Minibinder variants against glycine cleavage system H protein

The target was glycine cleavage system H protein from Chloropicon.

Target sequence: MRSKVFTRAQEVLRRVGTRGGEERRVVFTMGVTERGLEDIGEVKAVTFPGKGAEREKGEVVAEVHWEGVVDSSADEMYHSLFRYEGNGLRKLRAPFACTVLELNSKLAANPNGPEILDAEREEGGGWIVQLEARERDLEGALKEGDVLSEEAYEEAKEAEDQLGRQGDAGRLQY

Starting binder: MPELVPVRIRFDIRDPQGDPVQLTVIWEVPAGADPDEVLASADEALAEFERLLRKYFRRRFRRR

Co-folded model of the target and the binder:
């Protein structure tokens, strides 16, 4: 089975193990994609609801506290009269019912560490929180399209980029 | 030689995912600029800020 799947909210899930019992459960990590990091500034802290917390779909499993420039394409700020600053709280939400296992101790200790940039990469160090869920819930989310394969995620990104280009082109023409 | 002073407009918003976001537009005007000049610069800043907001929300909005 593929090791890496995505939410529609720019989060990456990596399977890191399984646990047996009455029903097979999957242990996986959750991090933010490169595209998702473009929506926030510099990470200042990561927090979570605590080890053992039970979460329903949509409930918060981790929070990323950030500040700084939001749009990195603002290279033109050097030549612009205007500067843009932001801060906020990027919440990671349960893609399906799950149990919170661990916060990534490296990011908790050093949230500016390079690991947060690597959530999609095979090195695997950029995850924020580790979760456990029923394997059938992950499989069901994939079938329903609530969670995307890497191929489907890349297609969704390209479609989003194409729509953005169409909007920008229309505005510029007028 | 006129000194420049910063002007700031801050927006406290929720993105389409419900996450709290604070965005600030900052620019400079000459010290002692008359109010009409300041208002014109504010109109320009808000127009540019609209572009930022549209880009940001388009990406977040499409992920529903």
């Amino acid at each position: 089975m593929r090791s890496k799947v995505f939410t529609r909210a720019q989060e990456v899930l990596r399977r890191v193990g399984t646990r047996g019992g009455e029903e097979r459960r999957v242990v996986f990590t959750m991090g933010v994609t490169e595209r998702g990091l473009e929506d926030i500034g510099e990470v200042k802290a990561v927090t979570f609801p605590g080890k053992g917390a039970e979460r329903e779909k949509g409930e918060v499993v981790a929070e990323v506290h950030w500040e700084g420039v939001v749009d990195s394409s603002a290279d033109e700020m050097y030549h612009s009269l205007f500067r843009y600053e932001g801060n906020g709280l990027r919440k990671l939400r349960a893609p399906f019912a799950c149990t919170v296992l661990e916060l990534n101790s490296k990011l908790a200790a050093n949230p500016n560490g390079p690991e947060i940039l690597d959530a999609e990469r095979e090195e695997g160090g950029g995850w924020i929180v580790q979760l456990e869920a029923r394997e059938r819930d992950l499989e069901g989310a994939l079938k329903e399209g609530d969670v995307l394969s890497e191929e489907a995620y890349e297609e969704a990104k390209e479609a989003e980029d194409q729509l953005g280009r169409q909007g920008d082109a229309g505005r510029l023409q007028y | 030689m006129p000194e420049l002073v910063p002007v700031r407009i801050r927006f406290d918003i929720r993105d389409p995912q419900g996450d709290p976001v604070q965005l600030t537009v900052i620019w400079e005007v000459p010290a002692g600029a008359d109010p009409d000049e300041v208002l014109a610069s504010a109109d320009e800043a808000l127009a540019e800020f609209e572009r930022l907001l549209r880009k940001y929300f388009r990406r977040r909005f499409r992920r529903r």

All structures and binding outcomes described here were predicted by computation, and none was measured in an experiment.

Variant 1 made two substitutions in the starting binder, Q17L and E48H. The loop residue Q17 had only grazed target A9 and R93, while E48, on the helix, had rested against target F82. The variant outperformed the starting binder in silico and became the parent sequence, meaning the best design so far and the basis for further changes. The L17 backbone formed a hydrogen bond with target R93, and H48 contacted target E76, H79, F82 and Y84, with a hydrogen bond to Y84. A ring may have suited this partly aromatic patch, but the effects of the two substitutions could not be separated.

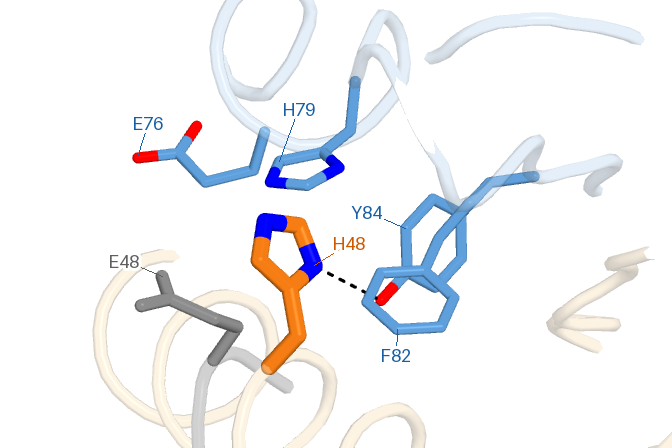
E48H is shown with the old side chain in gray, the new one in orange, and target E76, H79, F82 and Y84 in blue. Dashes in these pictures mark polar contacts in a single prediction; some don't hold up in repeat predictions, and the text doesn't count them.

Variant 2 introduced R63L in the binder's C-terminal tail, where the arginine of the parent sequence had no stable contact with the target. Predicted affinity was higher, and the substitution was kept. L63 settled against target R8, Y153, A156, K157 and E160, and its backbone hydrogen-bonded to target R8, as did that of binder R64. Leucine probably anchored the tail by covering the tyrosine ring, the alanine and the nonpolar stems of the charged side chains.

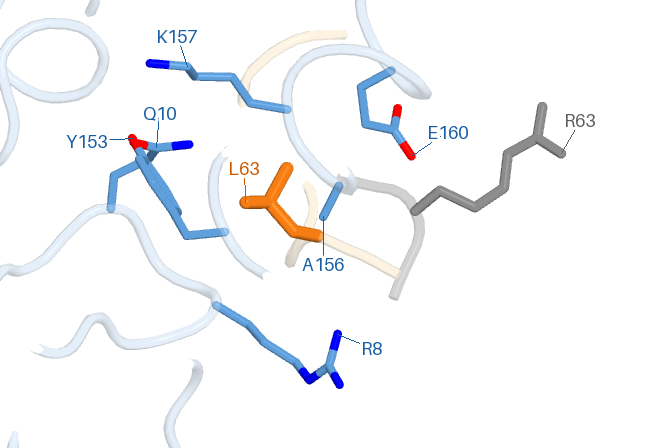
R63L is shown with target R8, Y153, A156, K157 and E160, the old binder overlaid on the new pose.

Variant 3 carried L17D, at the loop position whose backbone had bonded to target R93. It underperformed the parent sequence by a wide margin in silico and was dropped. D17 formed salt bridges with target K91 and R93, but the binder shifted, and its D19 traded a hydrogen bond to the backbone of target K91 for a salt bridge. The new charge pairs may have pulled the loop out of a better arrangement.

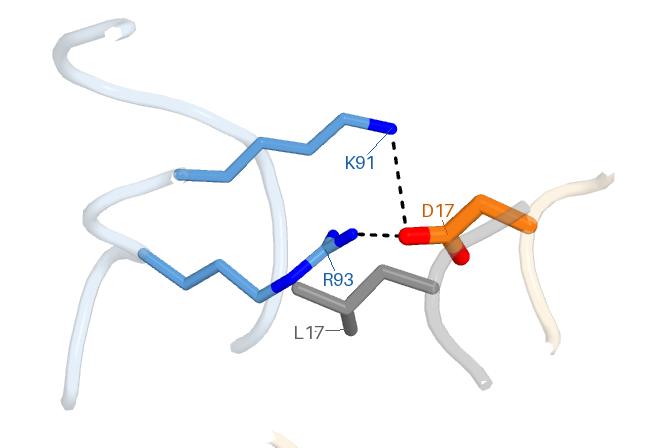
L17D is shown with target K91 and R93, the old binder overlaid on the new pose.

Variant 4 tested P20G in the binder's second strand. The proline had lain against target L89 and K91 and shared a backbone hydrogen bond with L89. By the model, this variant was far less likely to bind, so proline stayed. No reliable bound arrangement was predicted. Glycine removed both a nonpolar surface and a restraint on the backbone, and either loss could have disturbed strand pairing.

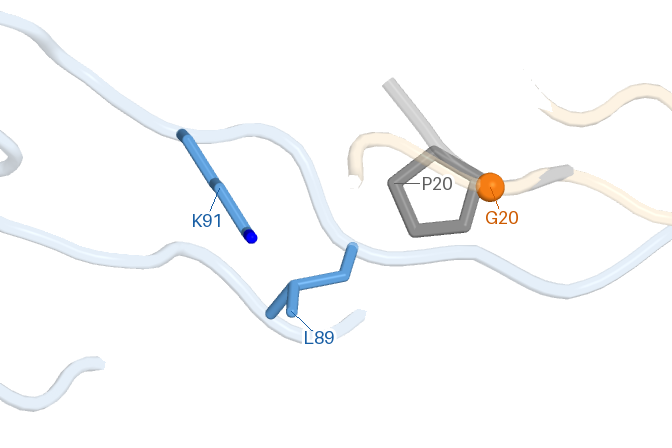
P20G is shown with target L89 and K91.

Variant 5 placed T24K further along that strand, where threonine had paired through its backbone with target E85. The change was computed to be strongly unfavorable and was discarded. K24 kept the backbone bond but formed no salt bridge with E85, and contacts with target E76, M77 and K91 were lost elsewhere. The local contacts did not explain so large a drop, although the preference of β-branched threonine for strands may have mattered.

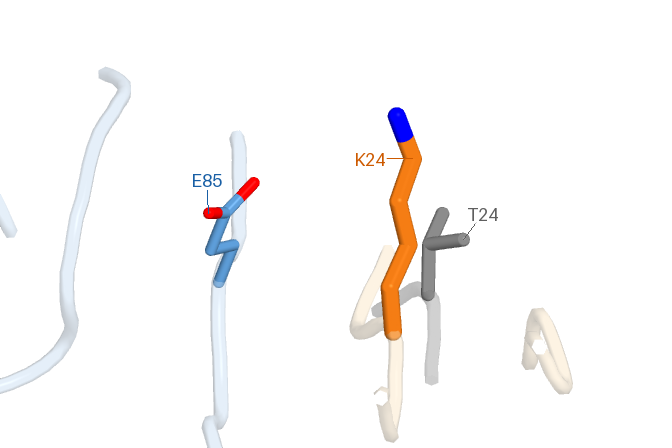
T24K is shown with target E85.

Variant 6 combined R51H and L63F. R51, on the helix, had only brushed target E76, whereas L63 had occupied the site around target R8 and Y153. Predicted affinity was much lower, and neither substitution was kept. H51 touched target M77. F63 retained the neighbors of the leucine and added target Q10, but lost the backbone hydrogen bonds to target R8. The larger ring may have displaced the tail, though a cost from R51H could not be excluded.

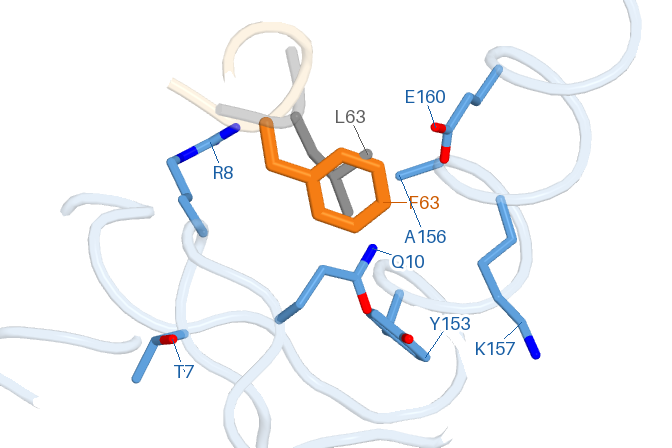
L63F is shown with target R8, Q10, Y153, A156, K157 and E160.

Variant 7 introduced V25D in the second strand, where valine had leaned on target Y84. It heavily underperformed in silico and was set aside. The model could not place this binder on the target with confidence. Aspartate is a poor strand former, and burying its charge beside an aromatic ring was probably costly.

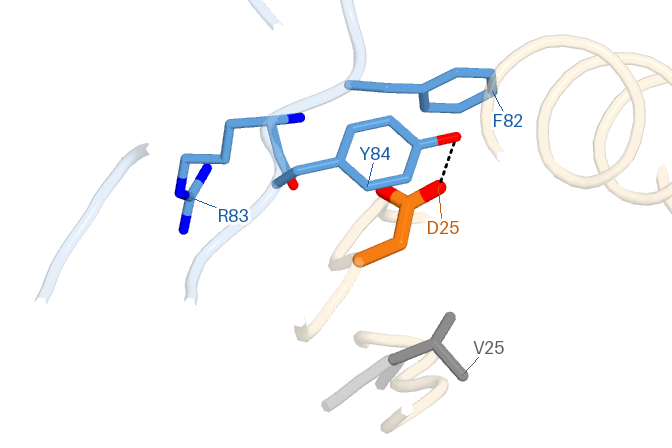
V25D is shown with target F82, R83 and Y84.

Variant 8 changed two helix positions, with H48D and L52M. H48 had contacted target E76, H79, F82 and Y84, and L52 had touched target E76, M77 and Y84. The pair was computed to be favorable, and both entered the parent sequence. D48 stayed against target F82 and hydrogen-bonded to Y84 through both side chain and backbone, while M52 lay against target D71 and Y84. A short hydrogen-bond acceptor and a flexible nonpolar chain may have fitted better around Y84, despite touching fewer residues. Neither was tested alone.

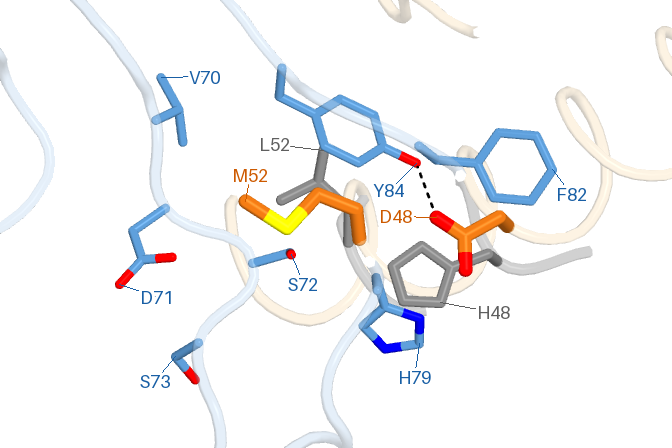
H48D and L52M are shown with target V70, D71, H79, F82 and Y84.

Variant 9 made R8N in the binder's first strand, replacing an arginine that had formed a salt bridge with target E85. Predicted affinity was essentially unchanged, and the parent sequence was retained. N8 made no lasting contact with the target, which suggested that the salt bridge had contributed little.

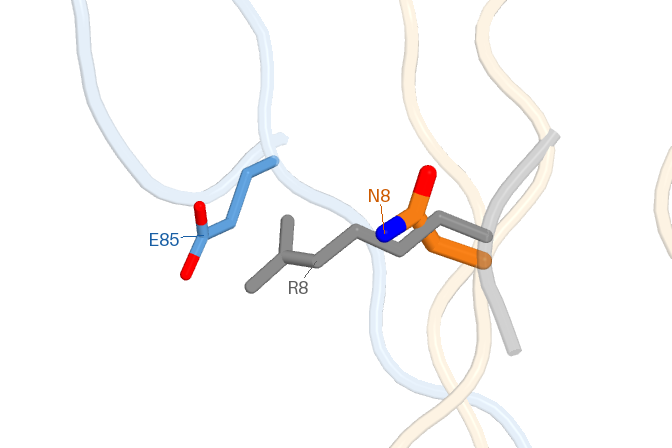
Binder substitution R8N is shown with target E85.

Variant 10 paired L23W in the second strand with K55R on the helix. L23 had lightly touched target V70, E85 and G86, and K55 had no consistent partner. The model rated the variant much less likely to bind, and it was dropped. W23 pressed against target W66, V70 and G86, while R55 scarcely reached target E160. Binder L17 and D19 lost their respective contacts with target A9 and L89, so the bulky indole may have disturbed the nearby loop, although its effect was not isolated.

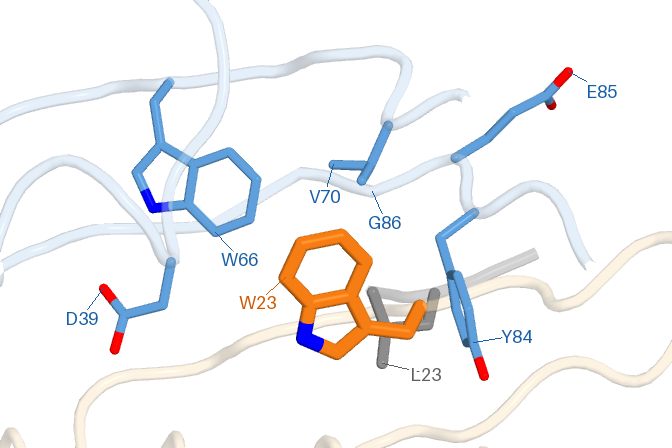
L23W is shown with target W66, V70, E85 and G86.

Variant 11 combined D19N and M52F. D19, in the second strand, had touched target L89, R90 and K91, with a hydrogen bond to the K91 backbone and a salt bridge to target R93. M52 had contacted target D71 and Y84. The variant roughly matched the parent sequence in silico and was not adopted. N19 kept the hydrogen bond without the salt bridge, and F52 met target V70 and Y84. Unless opposing effects cancelled, the charge at binder position 19 was dispensable and position 52 tolerated an aromatic ring.

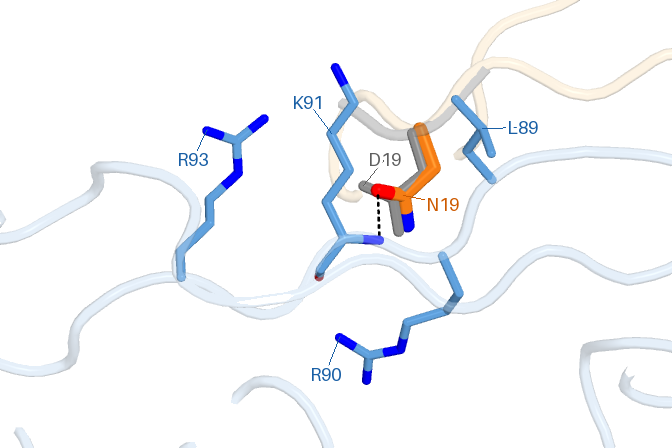
D19N is shown with target L89, R90, K91 and R93.

Variant 12 altered adjacent strand residues with Q22S and L23W. Q22 had hydrogen-bonded to target N87 through both backbone and side chain, and L23 had skimmed target V70, E85 and G86. Predicted affinity was lower, and the parent sequence stood. S22 kept only the backbone bond, while W23 contacted target W66, V70, E85 and G86. Serine was probably too short to engage N87 as glutamine had, but the tryptophan could also have been responsible.

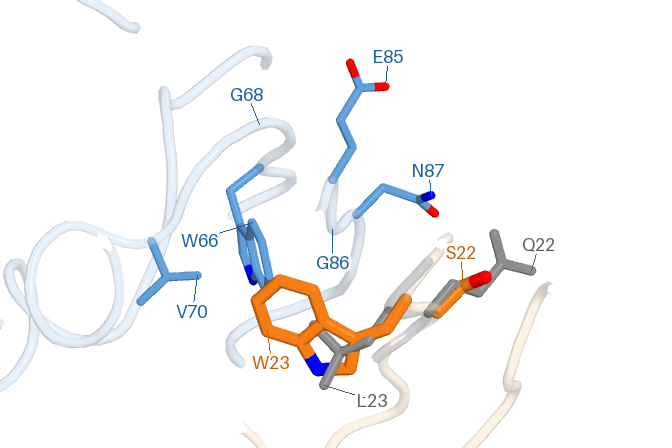
Q22S and L23W are shown with target W66, V70, E85, G86 and N87.

Variant 13 brought D19N and L23W together, replacing the aspartate that had bridged to target R93 and the leucine that had sat loosely near target V70. It underperformed in silico and was not kept. N19 again lacked the salt bridge, and W23 reached target W66, V70, M77, E85 and G86. The backbones of binder L17 and L63 lost hydrogen bonding to target R93 and R8, respectively. Tryptophan had now fared poorly with three different partners, suggesting that its bulk cost more than its added contacts returned.

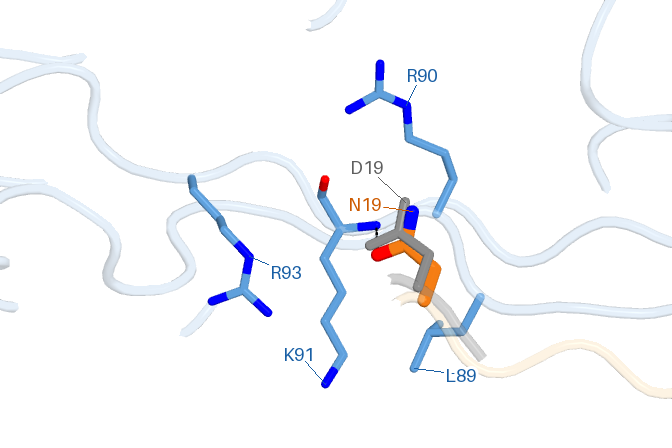
D19N is shown beside target L89, R90, K91 and R93.

Variant 14 introduced F49E on the helix, where the phenylalanine backbone had hydrogen-bonded to target Y84. The substitution was computed to be highly unfavorable and was rejected. E49 made only marginal contact with Y84, and binder R59 lost its salt bridge to target D39. The phenylalanine ring may have supported the binder's own core and so positioned the helix, a role poorly suited to a charged residue.

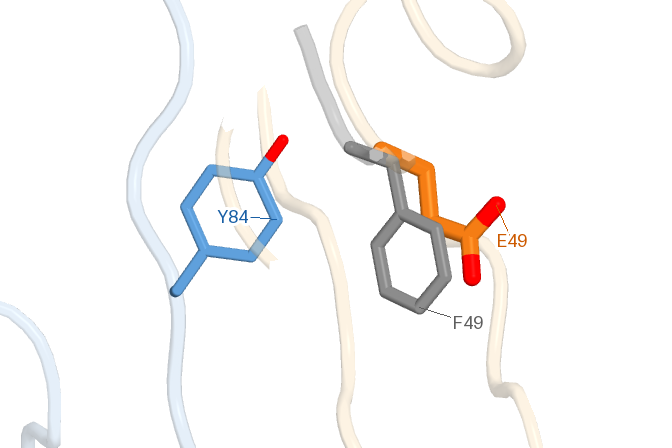
F49E is shown with target Y84.

Variant 15 reversed a charge on the helix with R54E, where the arginine had sat near the similarly charged target R171. Predicted affinity was far lower, so arginine remained. E54 found no steady partner, binder R58 gained a salt bridge to target E160, and contacts with target A9 and L89 were lost. These changes did not clearly explain the result, but removing an apparent repulsion was not enough to improve the prediction.

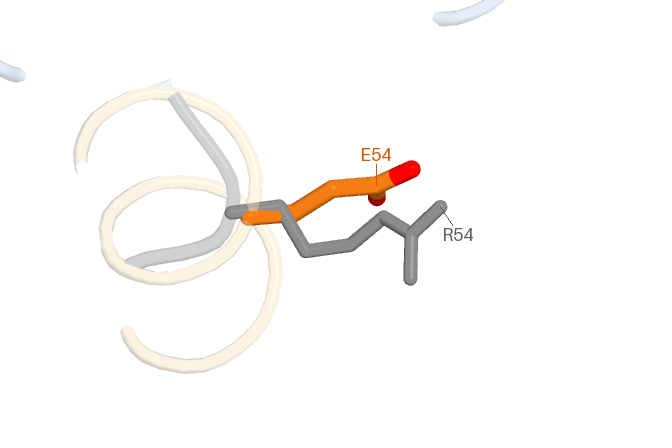
R54E is shown with the old binder overlaid on the new pose and no target residue near enough to draw.

Variant 16 tested Y56F, at a helix position that had contacted target D39 and V70. By the model it was less likely to bind, and tyrosine was retained. F56 still touched V70 but no longer met D39. The hydroxyl probably suited the boundary between a nonpolar residue and an acidic one, although no hydrogen bond had been predicted for it.

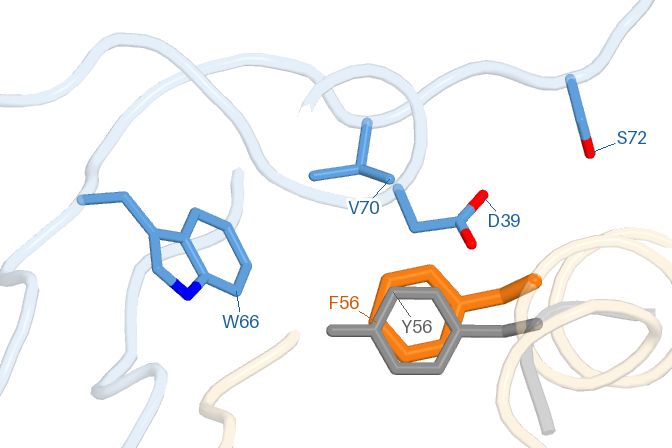
Y56F is shown with target D39, W66, V70 and S72.

Variant 17 combined K55R and L63R. K55 had lacked a stable contact, while L63 had held the tail against target R8, Y153, A156 and E160. The variant underperformed the parent sequence in silico, and neither change was kept. R55 gained a salt bridge to target D39, a hydrogen bond to the backbone of target D71 and contact with target S72, but R63 only grazed target R8. Losing the tail anchor probably outweighed those gains, in line with variant 2.

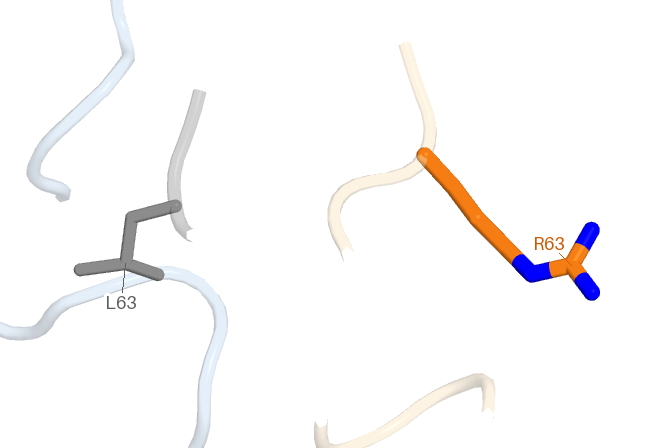
L63R is shown with the old binder overlaid on the new pose and no target residue within drawing range.

The best design overall was variant 8, which carried Q17L, E48D, L52M and R63L relative to the starting binder and far outperformed it in silico. Its interface was predicted with confidence.

Final binder: MPELVPVRIRFDIRDPLGDPVQLTVIWEVPAGADPDEVLASADEALADFERMLRKYFRRRFRLR

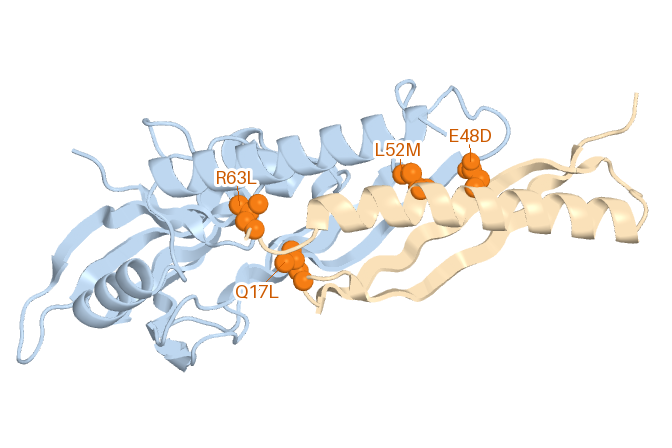
The whole final complex is shown with the target in pale blue, the binder in pale orange, and side chains that differ from the start as orange spheres.

Against this target, the predictions favored a binder strand whose backbone paired with target R83, E85, N87 and L89 through binder I26, T24, Q22 and P20. That strand did best with rigid proline at position 20 and β-branched residues at 24 and 25. Paired substitutions gave weaker support for glutamine at 22 and leucine at 23. On the helix, the favored arrangement surrounded target F82 and Y84 with a hydrogen-bonding residue at binder position 48, phenylalanine at 49 and a nonpolar side chain at 52, with tyrosine at 56 beside target D39 and V70. In the tail, leucine at 63 gave the one gain traceable to a single substitution, combining nonpolar contact around target Y153 and A156 with backbone bonds to target R8.

The predictions disfavored acidic residues at binder positions 17, 25, 49 and 54, glycine at 20, lysine at 24, phenylalanine at 56 and arginine at 63. Variants with tryptophan at 23, arginine at 55 or phenylalanine at 63 also underperformed, though always alongside another substitution. The salt bridges from binder R8 and D19 appeared dispensable, and in the model, preserving backbone pairing and a close side-chain fit counted for more than adding charge pairs or bulk.